# A nanobody against an Erysipelotrichaceae rhodanese domain

The binder covers a patch of the target built around a loop, Gly24 to Pro29, and a short strand, Leu36 to Leu38. The patch mixes hydrophobic residues, including Leu7, Pro14, Phe17, Ile26 and Val28, with the acidic Asp32, Glu35, Glu39 and Asp40. The target is a rhodanese domain-containing protein from Erysipelotrichaceae, possibly shown as just one domain.

Target sequence: MLDEQPLIIDVRQPDEFAHGHIPGAINVPLTDIVELTLEDEAILVCQTGRQSFAAKLILDDKGFRTKRMVNGMLQWEGPLE

Starting nanobody: QVQLVESGGGSVQAGGSLRLSCVASGDISSIFSMGWFRQAPGKEREGVAALVPSRRVKYYADSVKGRFTVSLDNAKNTVYLQMNSLKPEDTALYYCAASLTRGILSVKEQYFDYWGQGTQVTVSA

Modelled complex:
């Protein structure tokens, strides 16, 4: 019923994701992004912001709504999973 | 341990529809994502669609987008694949699969831990 949690998509490789990621984030590597379908807005994250920029271009071109964490995981100061 | 049982396969003419079902049993609380794969004769098995039950996030292969819909009935522990506008190219053995790996949404078979037996879908021209 409640769906207030932001959808965070981490586009890094699985081994990077496994070493630490934002709690609740879902890993969809950049190479798989072309096949992702979003029903709601998603926040895209990578290590530095470069891969998430590429992912945003792909998803926006498909008509999906996305935002980016501009500085990526380098700027993340919250907990990790 | 997780057991997956597919059903709903069959033969249909091009343009038709089928709905596949996958019933999960066993330690289903450990499942993070579920997906559908298919293997056509002479081809490698490929991912078709996946979902994360807890997050309402879905993934579709580009070849089936707009024609196939994956969905979940939590009360029955059943994942469905609604296949519309079927083409002969969709002919394949369709597998249900489950991943215990938290956080990963993928249709790459290496991330899936449990597999069903498969159900045949045949689409004639």
């Amino acid at each position: 019923m409640l769906d207030e949690q932001p959808l965070i998509i981490d586009v890094r490789q699985p081994d990077e994701f496994a070493h630490g990621h934002i709690p609740g984030a879902i890993n969809v590597p950049l190479t798989d992004i072309v096949e992702l379908t979003l029903e709601d807005e998603a926040i895209l994250v990578c290590q530095t912001g470069r891969q998430s920029f590429a992912a945003k271009l792909i998803l926006d071109d498909k008509g999906f709504r996305t935002k980016r964490m501009v500085n990526g995981m380098l700027q993340w100061e919250g907990p990790l999973e | 341990q997780v057991q997956l049982v597919e059903s709903g396969g069959g033969s249909v003419q091009a343009g038709g529809s089928l709905r596949l079902s996958c019933v999960a049993s066993g330690d289903i609380s450990s499942i993070f994502s579920m997906g559908w794969f298919r293997q056509a004769p002479g081809k490698e098995r490929e991912g078709v669609a996946a979902l994360v039950p807890s997050r309402r996030v879905k993934y579709y292969a580009d070849s089936v987008k707009g024609r196939f819909t994956v969905s979940l009935d939590n009360a029955k522990n059943t994942v469905y694949l609604q296949m519309n506008s079927l083409k002969p190219e969709d002919t394949a053995l369709y597998y249900c699969a489950a991943s215990l790996t938290r956080g990963i949404l993928s249709v790459k078979e290496q991330y899936f831990d449990y597999w069903g037996q498969g159900t045949q879908v045949t689409v004639s021209a």

All structures and outcomes here are model predictions, not experimental results. Numbering runs sequentially along each chain, without an antibody scheme. Every swap is in the binder, and each candidate is compared with the parent sequence, the best design so far.

## 1. L105I + K108R

Both swaps are in CDR3. The starting nanobody has no reliable placement on the target, so Leu105 and Lys108 have no assignable partners. Predicted binding after the pair deteriorates. The candidate is just as hard to place, leaving no contacts to explain the drop, and the parent sequence stays.

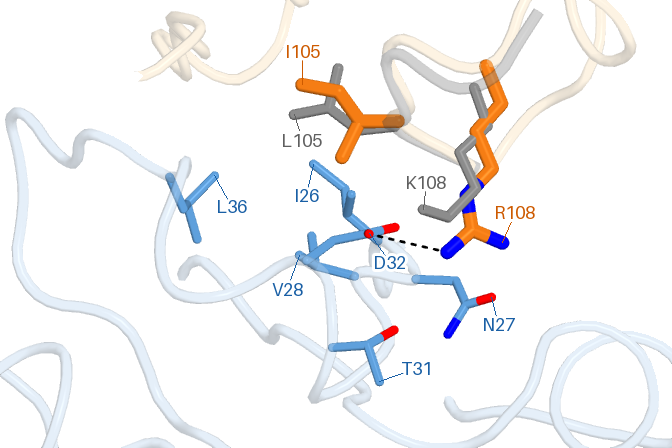
L105I + K108R near target Asn27, Val28 and Asp32, with old side chains in gray, new ones in orange and target residues in blue. In every panel, a dashed line is a polar contact in that particular model; a bond that most other predictions lack is treated as absent in the text.

## 2. R55Y + Y111A

Arg55 in CDR2 and Tyr111 in CDR3 also have no known partners yet. With these swaps, modelled binding goes down. The binder loses a positive charge and trades one aromatic ring for another elsewhere, but without a dependable complex neither change can be blamed.

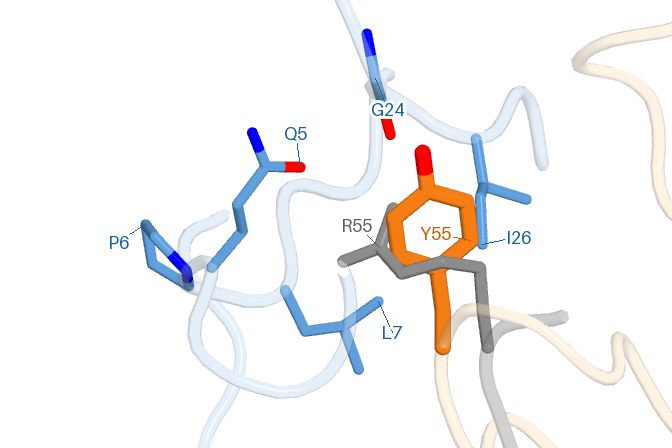
R55Y with target Pro6, Leu7, Gly24 and Ile26.

## 3. Y59H + I104L

This candidate changes Tyr59 in CDR2 and Ile104 in CDR3, whose contacts are likewise undefined. The predicted interface is plausibly more stable, and the binder now takes up a definite position.

His59 rests against target Glu35 and hydrogen-bonds to it, while Leu104 lies against target Asn27. Histidine can donate a hydrogen bond to a carboxylate, and leucine branches farther from the backbone than isoleucine, which may ease the fit. Either swap could be responsible, and both enter the parent sequence.

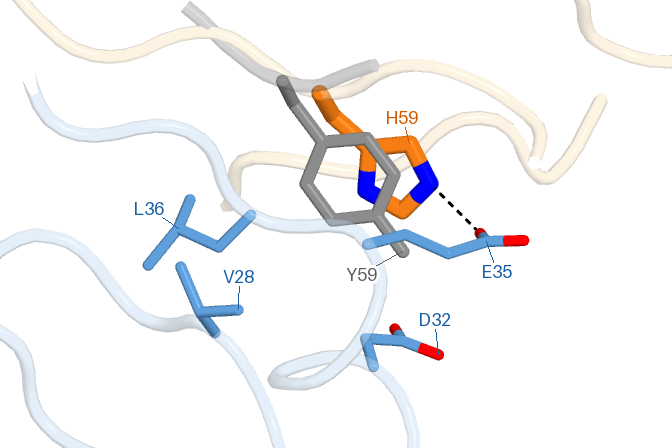
Y59H with target Val28, Asp32, Glu35 and Leu36.

## 4. G103V + L104D

In CDR3, Gly103 makes a backbone-to-backbone hydrogen bond with target Asn27, the residue that Leu104 leans on. Predicted binding after these swaps deteriorates sharply, and the binder no longer docks reliably. Valine may crowd the backbone pairing, and aspartate puts a charge where a hydrophobic side chain sat, but the two effects cannot be separated.

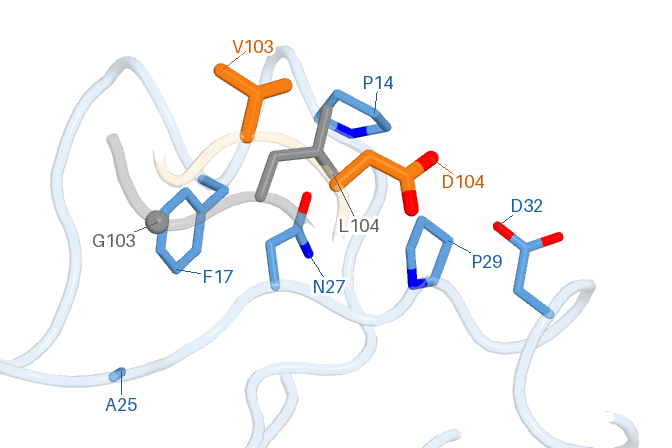
G103V + L104D with target Pro14, Phe17, Asn27 and Pro29.

## 5. R56Y + Y111F

Arg56 in CDR2 lies along target Glu39 and forms a salt bridge with Asp40, whereas Tyr111 only grazes target Pro14. Computed binding goes down with the pair, and the placement becomes uncertain. Tyrosine cannot replace the ionic interaction, which is one likely cost, though the hydroxyl removed from position 111 may also matter.

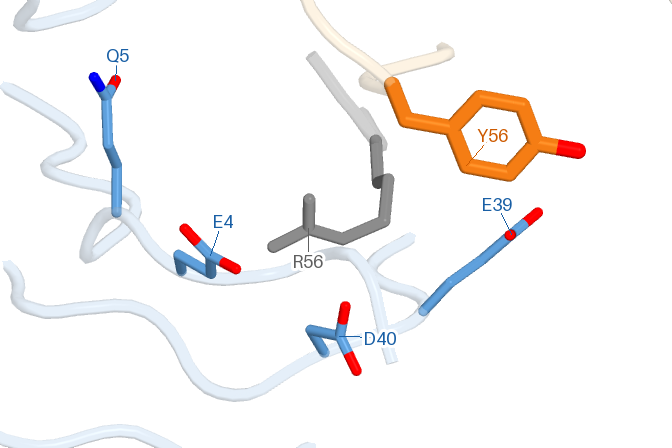
R56Y with target Glu4, Gln5, Glu39 and Asp40.

## 6. R55L + R56F

Arg55 hydrogen-bonds to the target backbone at Pro6 and Gly24 and covers Leu7 and Ile26. Its neighbour Arg56 holds the salt bridge to target Asp40. The modelled interface after both swaps is plausibly less stable, with no trustworthy arrangement to inspect. Leucine and phenylalanine offer neither charge nor side-chain hydrogen bonds, so hydrophobic bulk appears to be a poor substitute for this arginine pair.

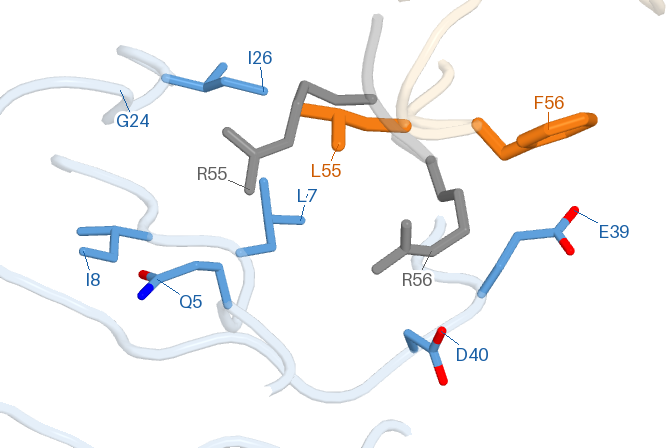
R55L + R56F with target Leu7, Ile26, Glu39 and Asp40.

## 7. H59K + G103Y

His59 touches and hydrogen-bonds to target Glu35, and Gly103 pairs with the backbone of target Asn27. Predicted binding after these swaps deteriorates markedly, and the complex loses its definition. Lysine would seem to suit a glutamate, but any benefit could be masked by a large ring replacing the glycine. The candidate says little about lysine alone.

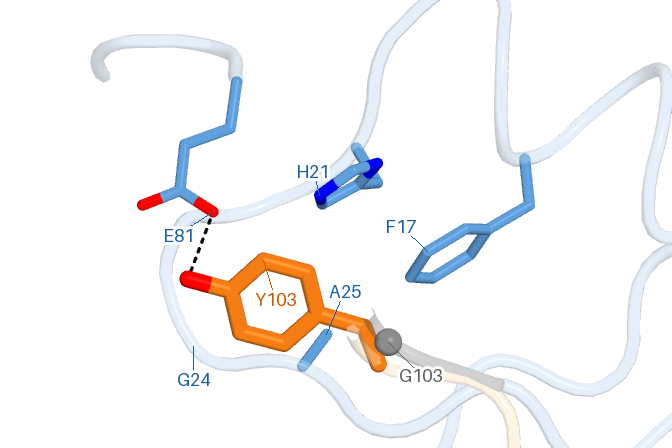
G103Y with target Phe17, His21, Ala25 and Glu81.

## 8. Y111E

Tyr111, changed alone here, has only its glancing contact with target Pro14. With glutamate in its place, expected binding goes down and the binder cannot be placed with confidence. So faint a contact does not explain the loss. The tyrosine may support the shape of CDR3, or an extra negative charge may be unwelcome against an acidic target.

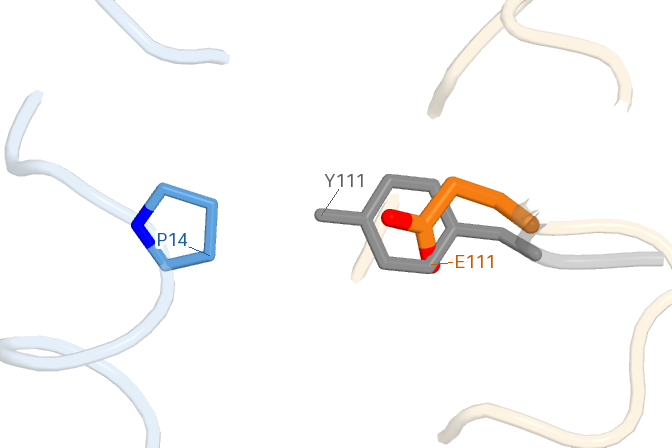
Y111E with target Pro14.

## 9. G103S

Serine adds a small polar side chain at Gly103, the backbone partner of target Asn27. The predicted interface is plausibly less stable, and no settled binding mode emerges. Since even this modest addition hurts, the position may need glycine's backbone freedom or its close approach to the target.

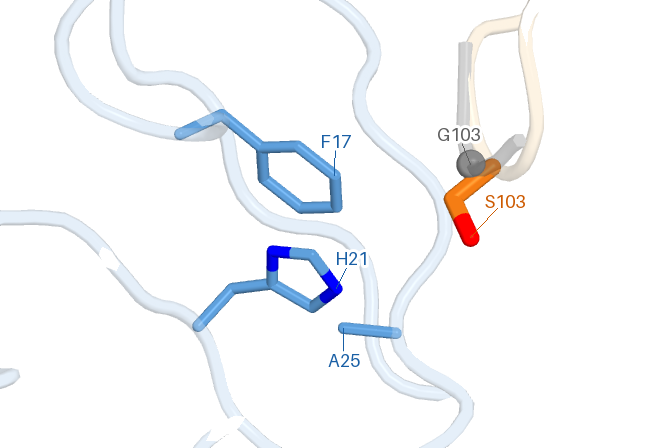
G103S with target Phe17, His21 and Ala25.

## 10. G103L

Leucine puts a hydrophobic side chain on the same glycine, which again starts out bonded to the Asn27 backbone. Modelled binding after the swap deteriorates, and the docking is again unreliable. Polar and nonpolar replacements both lose ground, which suggests a problem of geometry more than polarity.

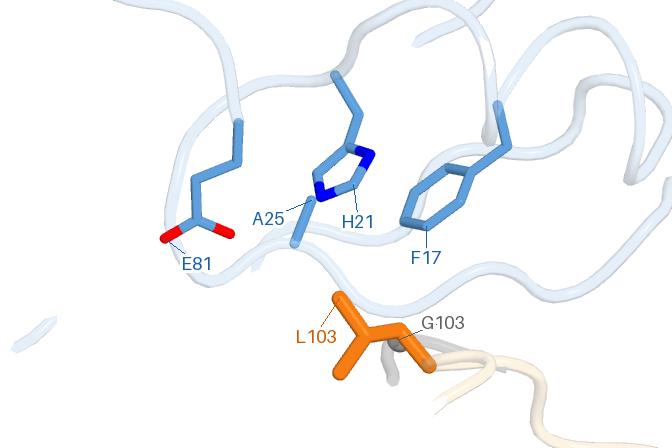
G103L with target Phe17, His21, Ala25 and Glu81.

## 11. V57I + L105I

Val57 in CDR2 sits against target Leu36. Leu105 contacts target Val28 and makes another backbone hydrogen bond with Asn27. With two isoleucines, computed binding goes down steeply, leaving no credible placement.

The swaps keep both positions hydrophobic, so shape is the likelier issue. Position 57 gains a carbon, and the branch at 105 moves next to the bonded backbone. Either could disturb a close fit.

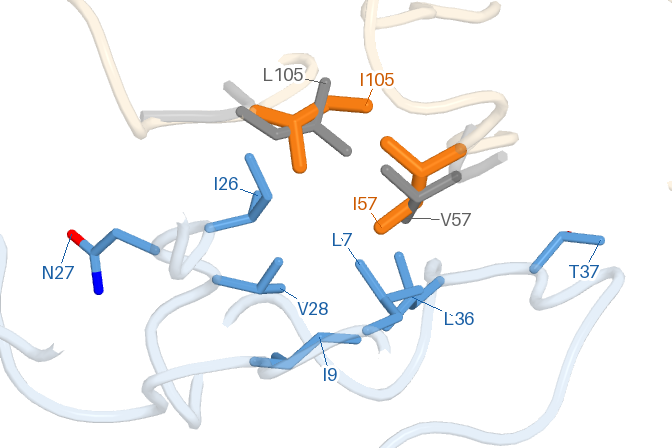
V57I + L105I with target Leu7, Asn27, Val28 and Leu36.

## 12. K58Y

Lys58 in CDR2 pairs backbone to backbone with target Thr37 and forms a salt bridge with Glu39. After the swap, the predicted interface is plausibly more stable.

Tyr58 keeps the backbone bond, lays its ring against Thr37 and Glu39, and hydrogen-bonds to Glu39. An exposed salt bridge on a flexible lysine often contributes little, so the broader contact probably more than repays its loss. K58Y joins Y59H and I104L in the parent sequence.

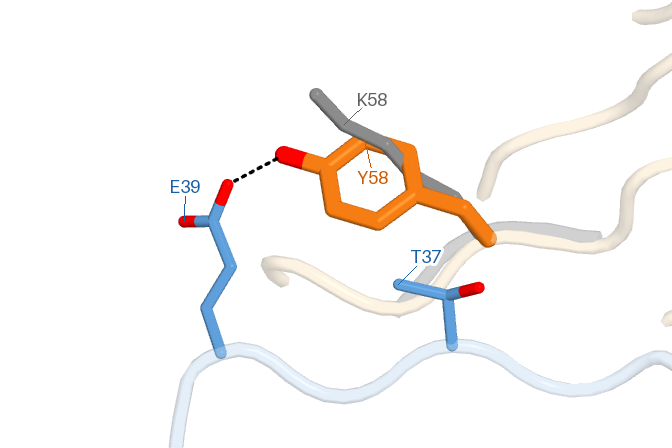
K58Y with target Thr37 and Glu39.

## 13. R102K

Arg102 in CDR3 just brushes target Phe17. Predicted binding after the swap remains comparable. Lys102 keeps the positive charge and the same marginal contact, so the guanidinium group seems to add nothing special. The parent sequence keeps arginine.

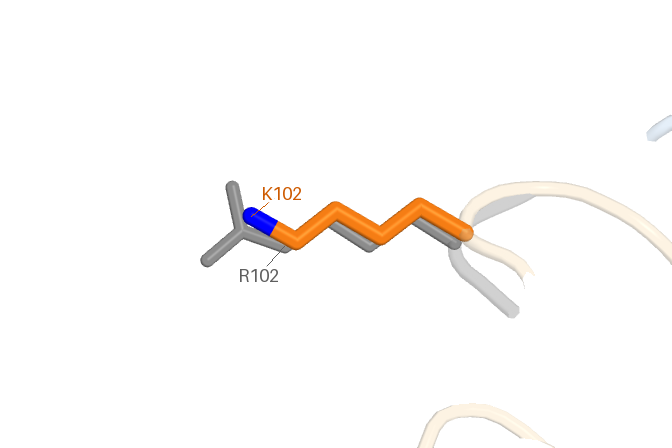
R102K, with no target residue near enough to be drawn.

## 14. G103Y + L105V

Gly103 and Leu105 both hydrogen-bond to the backbone of target Asn27, and Leu105 also meets Val28. With this pair, modelled binding goes down by a wide margin.

Tyr103 reaches target Phe17 and Ile26, but both backbone bonds disappear and Val105 has no lasting contact. Elsewhere, binder Arg55 gains a salt bridge to Asp3 and Val57 meets Ile26, while Val52 and Arg55 leave Ile26 and Tyr60 leaves Thr37. The binder appears to shift, and the new contacts probably cannot make up for the lost pairing. Neither swap can be singled out.

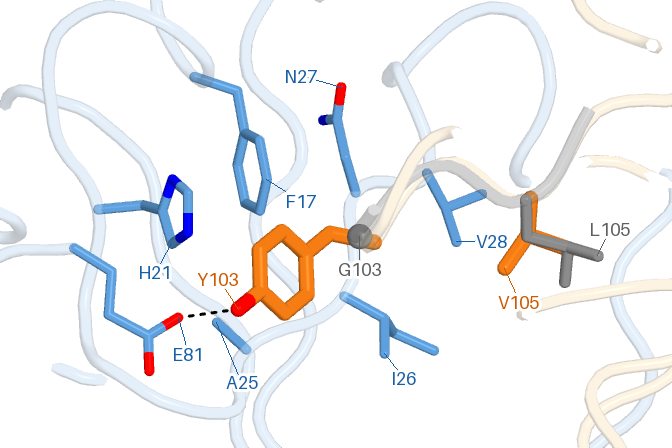
G103Y + L105V with target Phe17, Ile26, Asn27 and Val28.

## 15. G103E

Glutamate brings a negative charge to Gly103, whose contact is the backbone bond with target Asn27. The predicted interface is plausibly much less stable.

Glu103 keeps that bond, touches target Phe17 and His21, and hydrogen-bonds to His21. However, it sits close to target Glu81, and the binder loses the packing of Arg55 on Leu7 and of Asp62 on Glu35. Charge repulsion may add to the cost, but neutral replacements also fare worse, so the shared cause is more likely the loss of glycine itself.

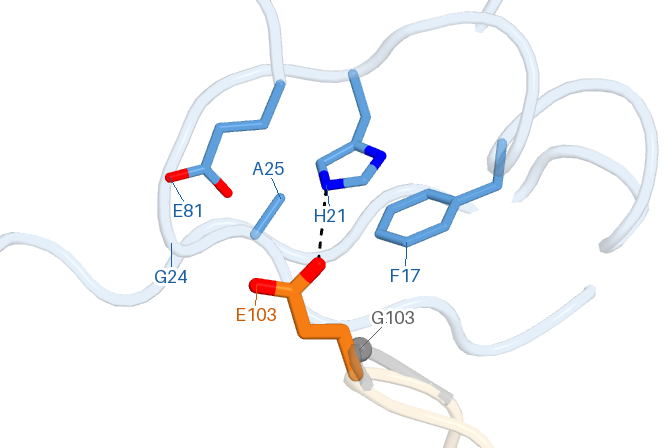
G103E with target Phe17, His21, Ala25 and Glu81.

## 16. L105F

Leu105 bonds to the backbone of target Asn27 and rests its side chain on Val28. Predicted binding after the swap improves greatly.

Phe105 keeps both interactions and extends to target Leu36. Binder Leu104 now reaches Pro14, and Ser106 touches Pro29 and hydrogen-bonds to Asp32. Three packing contacts lapse: binder Val52 with Ile26, His59 with Asp32, and Asp62 with Glu35. The ring probably fills the hydrophobic surface across Val28 and Leu36 more completely, seating the neighbouring CDR3 residues as well. L105F enters the parent sequence.

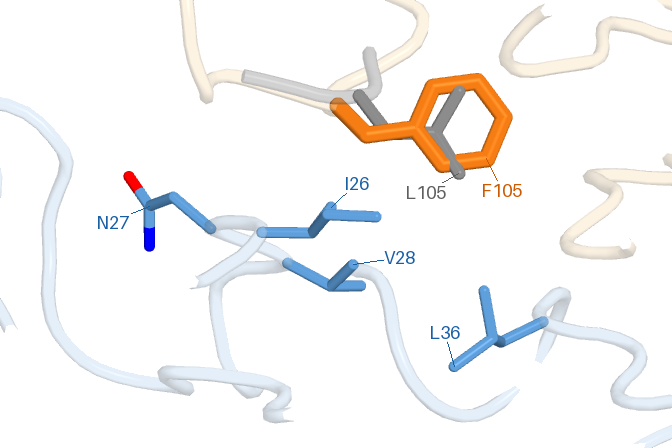
L105F with target Ile26, Asn27, Val28 and Leu36.

## 17. K108R

Lys108 in CDR3 forms a salt bridge with target Asp32. With arginine, computed binding stays put. Arg108 preserves the bridge and adds a hydrogen bond to target Thr31, which may be too exposed to count for much. The parent sequence keeps lysine.

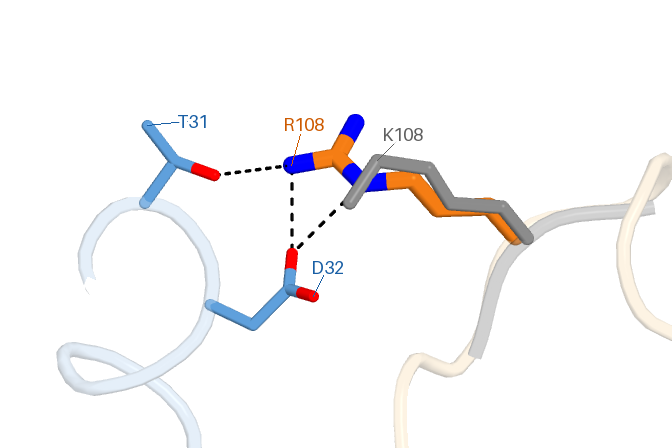
K108R with target Thr31 and Asp32.

## The best design and what the target wants

The best design is candidate 16, carrying K58Y + Y59H + I104L + L105F. It is predicted to bind far better than the start, with a confidently modelled interface.

Final nanobody: QVQLVESGGGSVQAGGSLRLSCVASGDISSIFSMGWFRQAPGKEREGVAALVPSRRVYHYADSVKGRFTVSLDNAKNTVYLQMNSLKPEDTALYYCAASLTRGLFSVKEQYFDYWGQGTQVTVSA

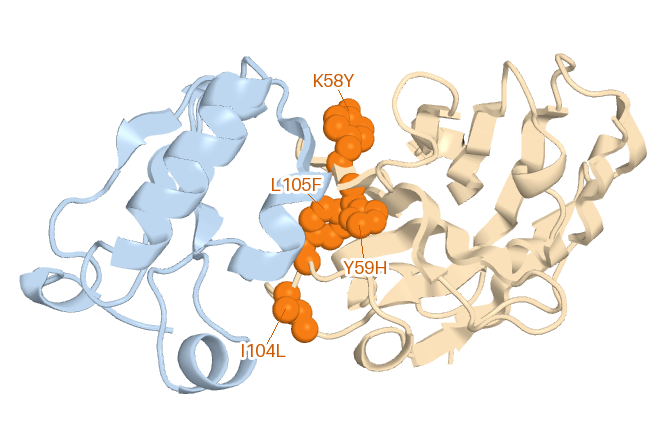
The whole final complex, with the target in pale blue, the binder in pale orange and side chains that differ from the start as orange spheres.

The predictions favor two stretches of backbone pairing. Binder Gly103 and Phe105 bond to target Asn27, while binder Arg56, Tyr58 and Tyr60 bond to target Glu39, Thr37 and Glu35, respectively.

In CDR3, they favor glycine at 103 and a large hydrophobic ring at 105, spanning target Val28 and Leu36. Leu104 covers target Pro14 and Asn27, and Ser106 offers a hydroxyl to Asp32. Lysine and arginine serve equally at 108, opposite Asp32, and at the peripheral position 102.

In CDR2, they favor tyrosine over lysine at 58, where a ring can both pack and hydrogen-bond. The best design also has Arg55 over target Leu7 and Ile26, Arg56 bridging Glu39 and Asp40, Val57 against Leu7, Leu36 and Leu38, and His59 against Glu35. Support for these choices, and for Leu104, is weaker because they are only tested in pairs.

The predictions argue most firmly against any side chain at 103, and also against glutamate at 111. More tentatively, they disfavor isoleucine or valine at 105, aspartate at 104, and uncharged replacements for the CDR2 arginines. New side-chain contacts appear most useful when they leave the backbone pairing and the surrounding fit intact.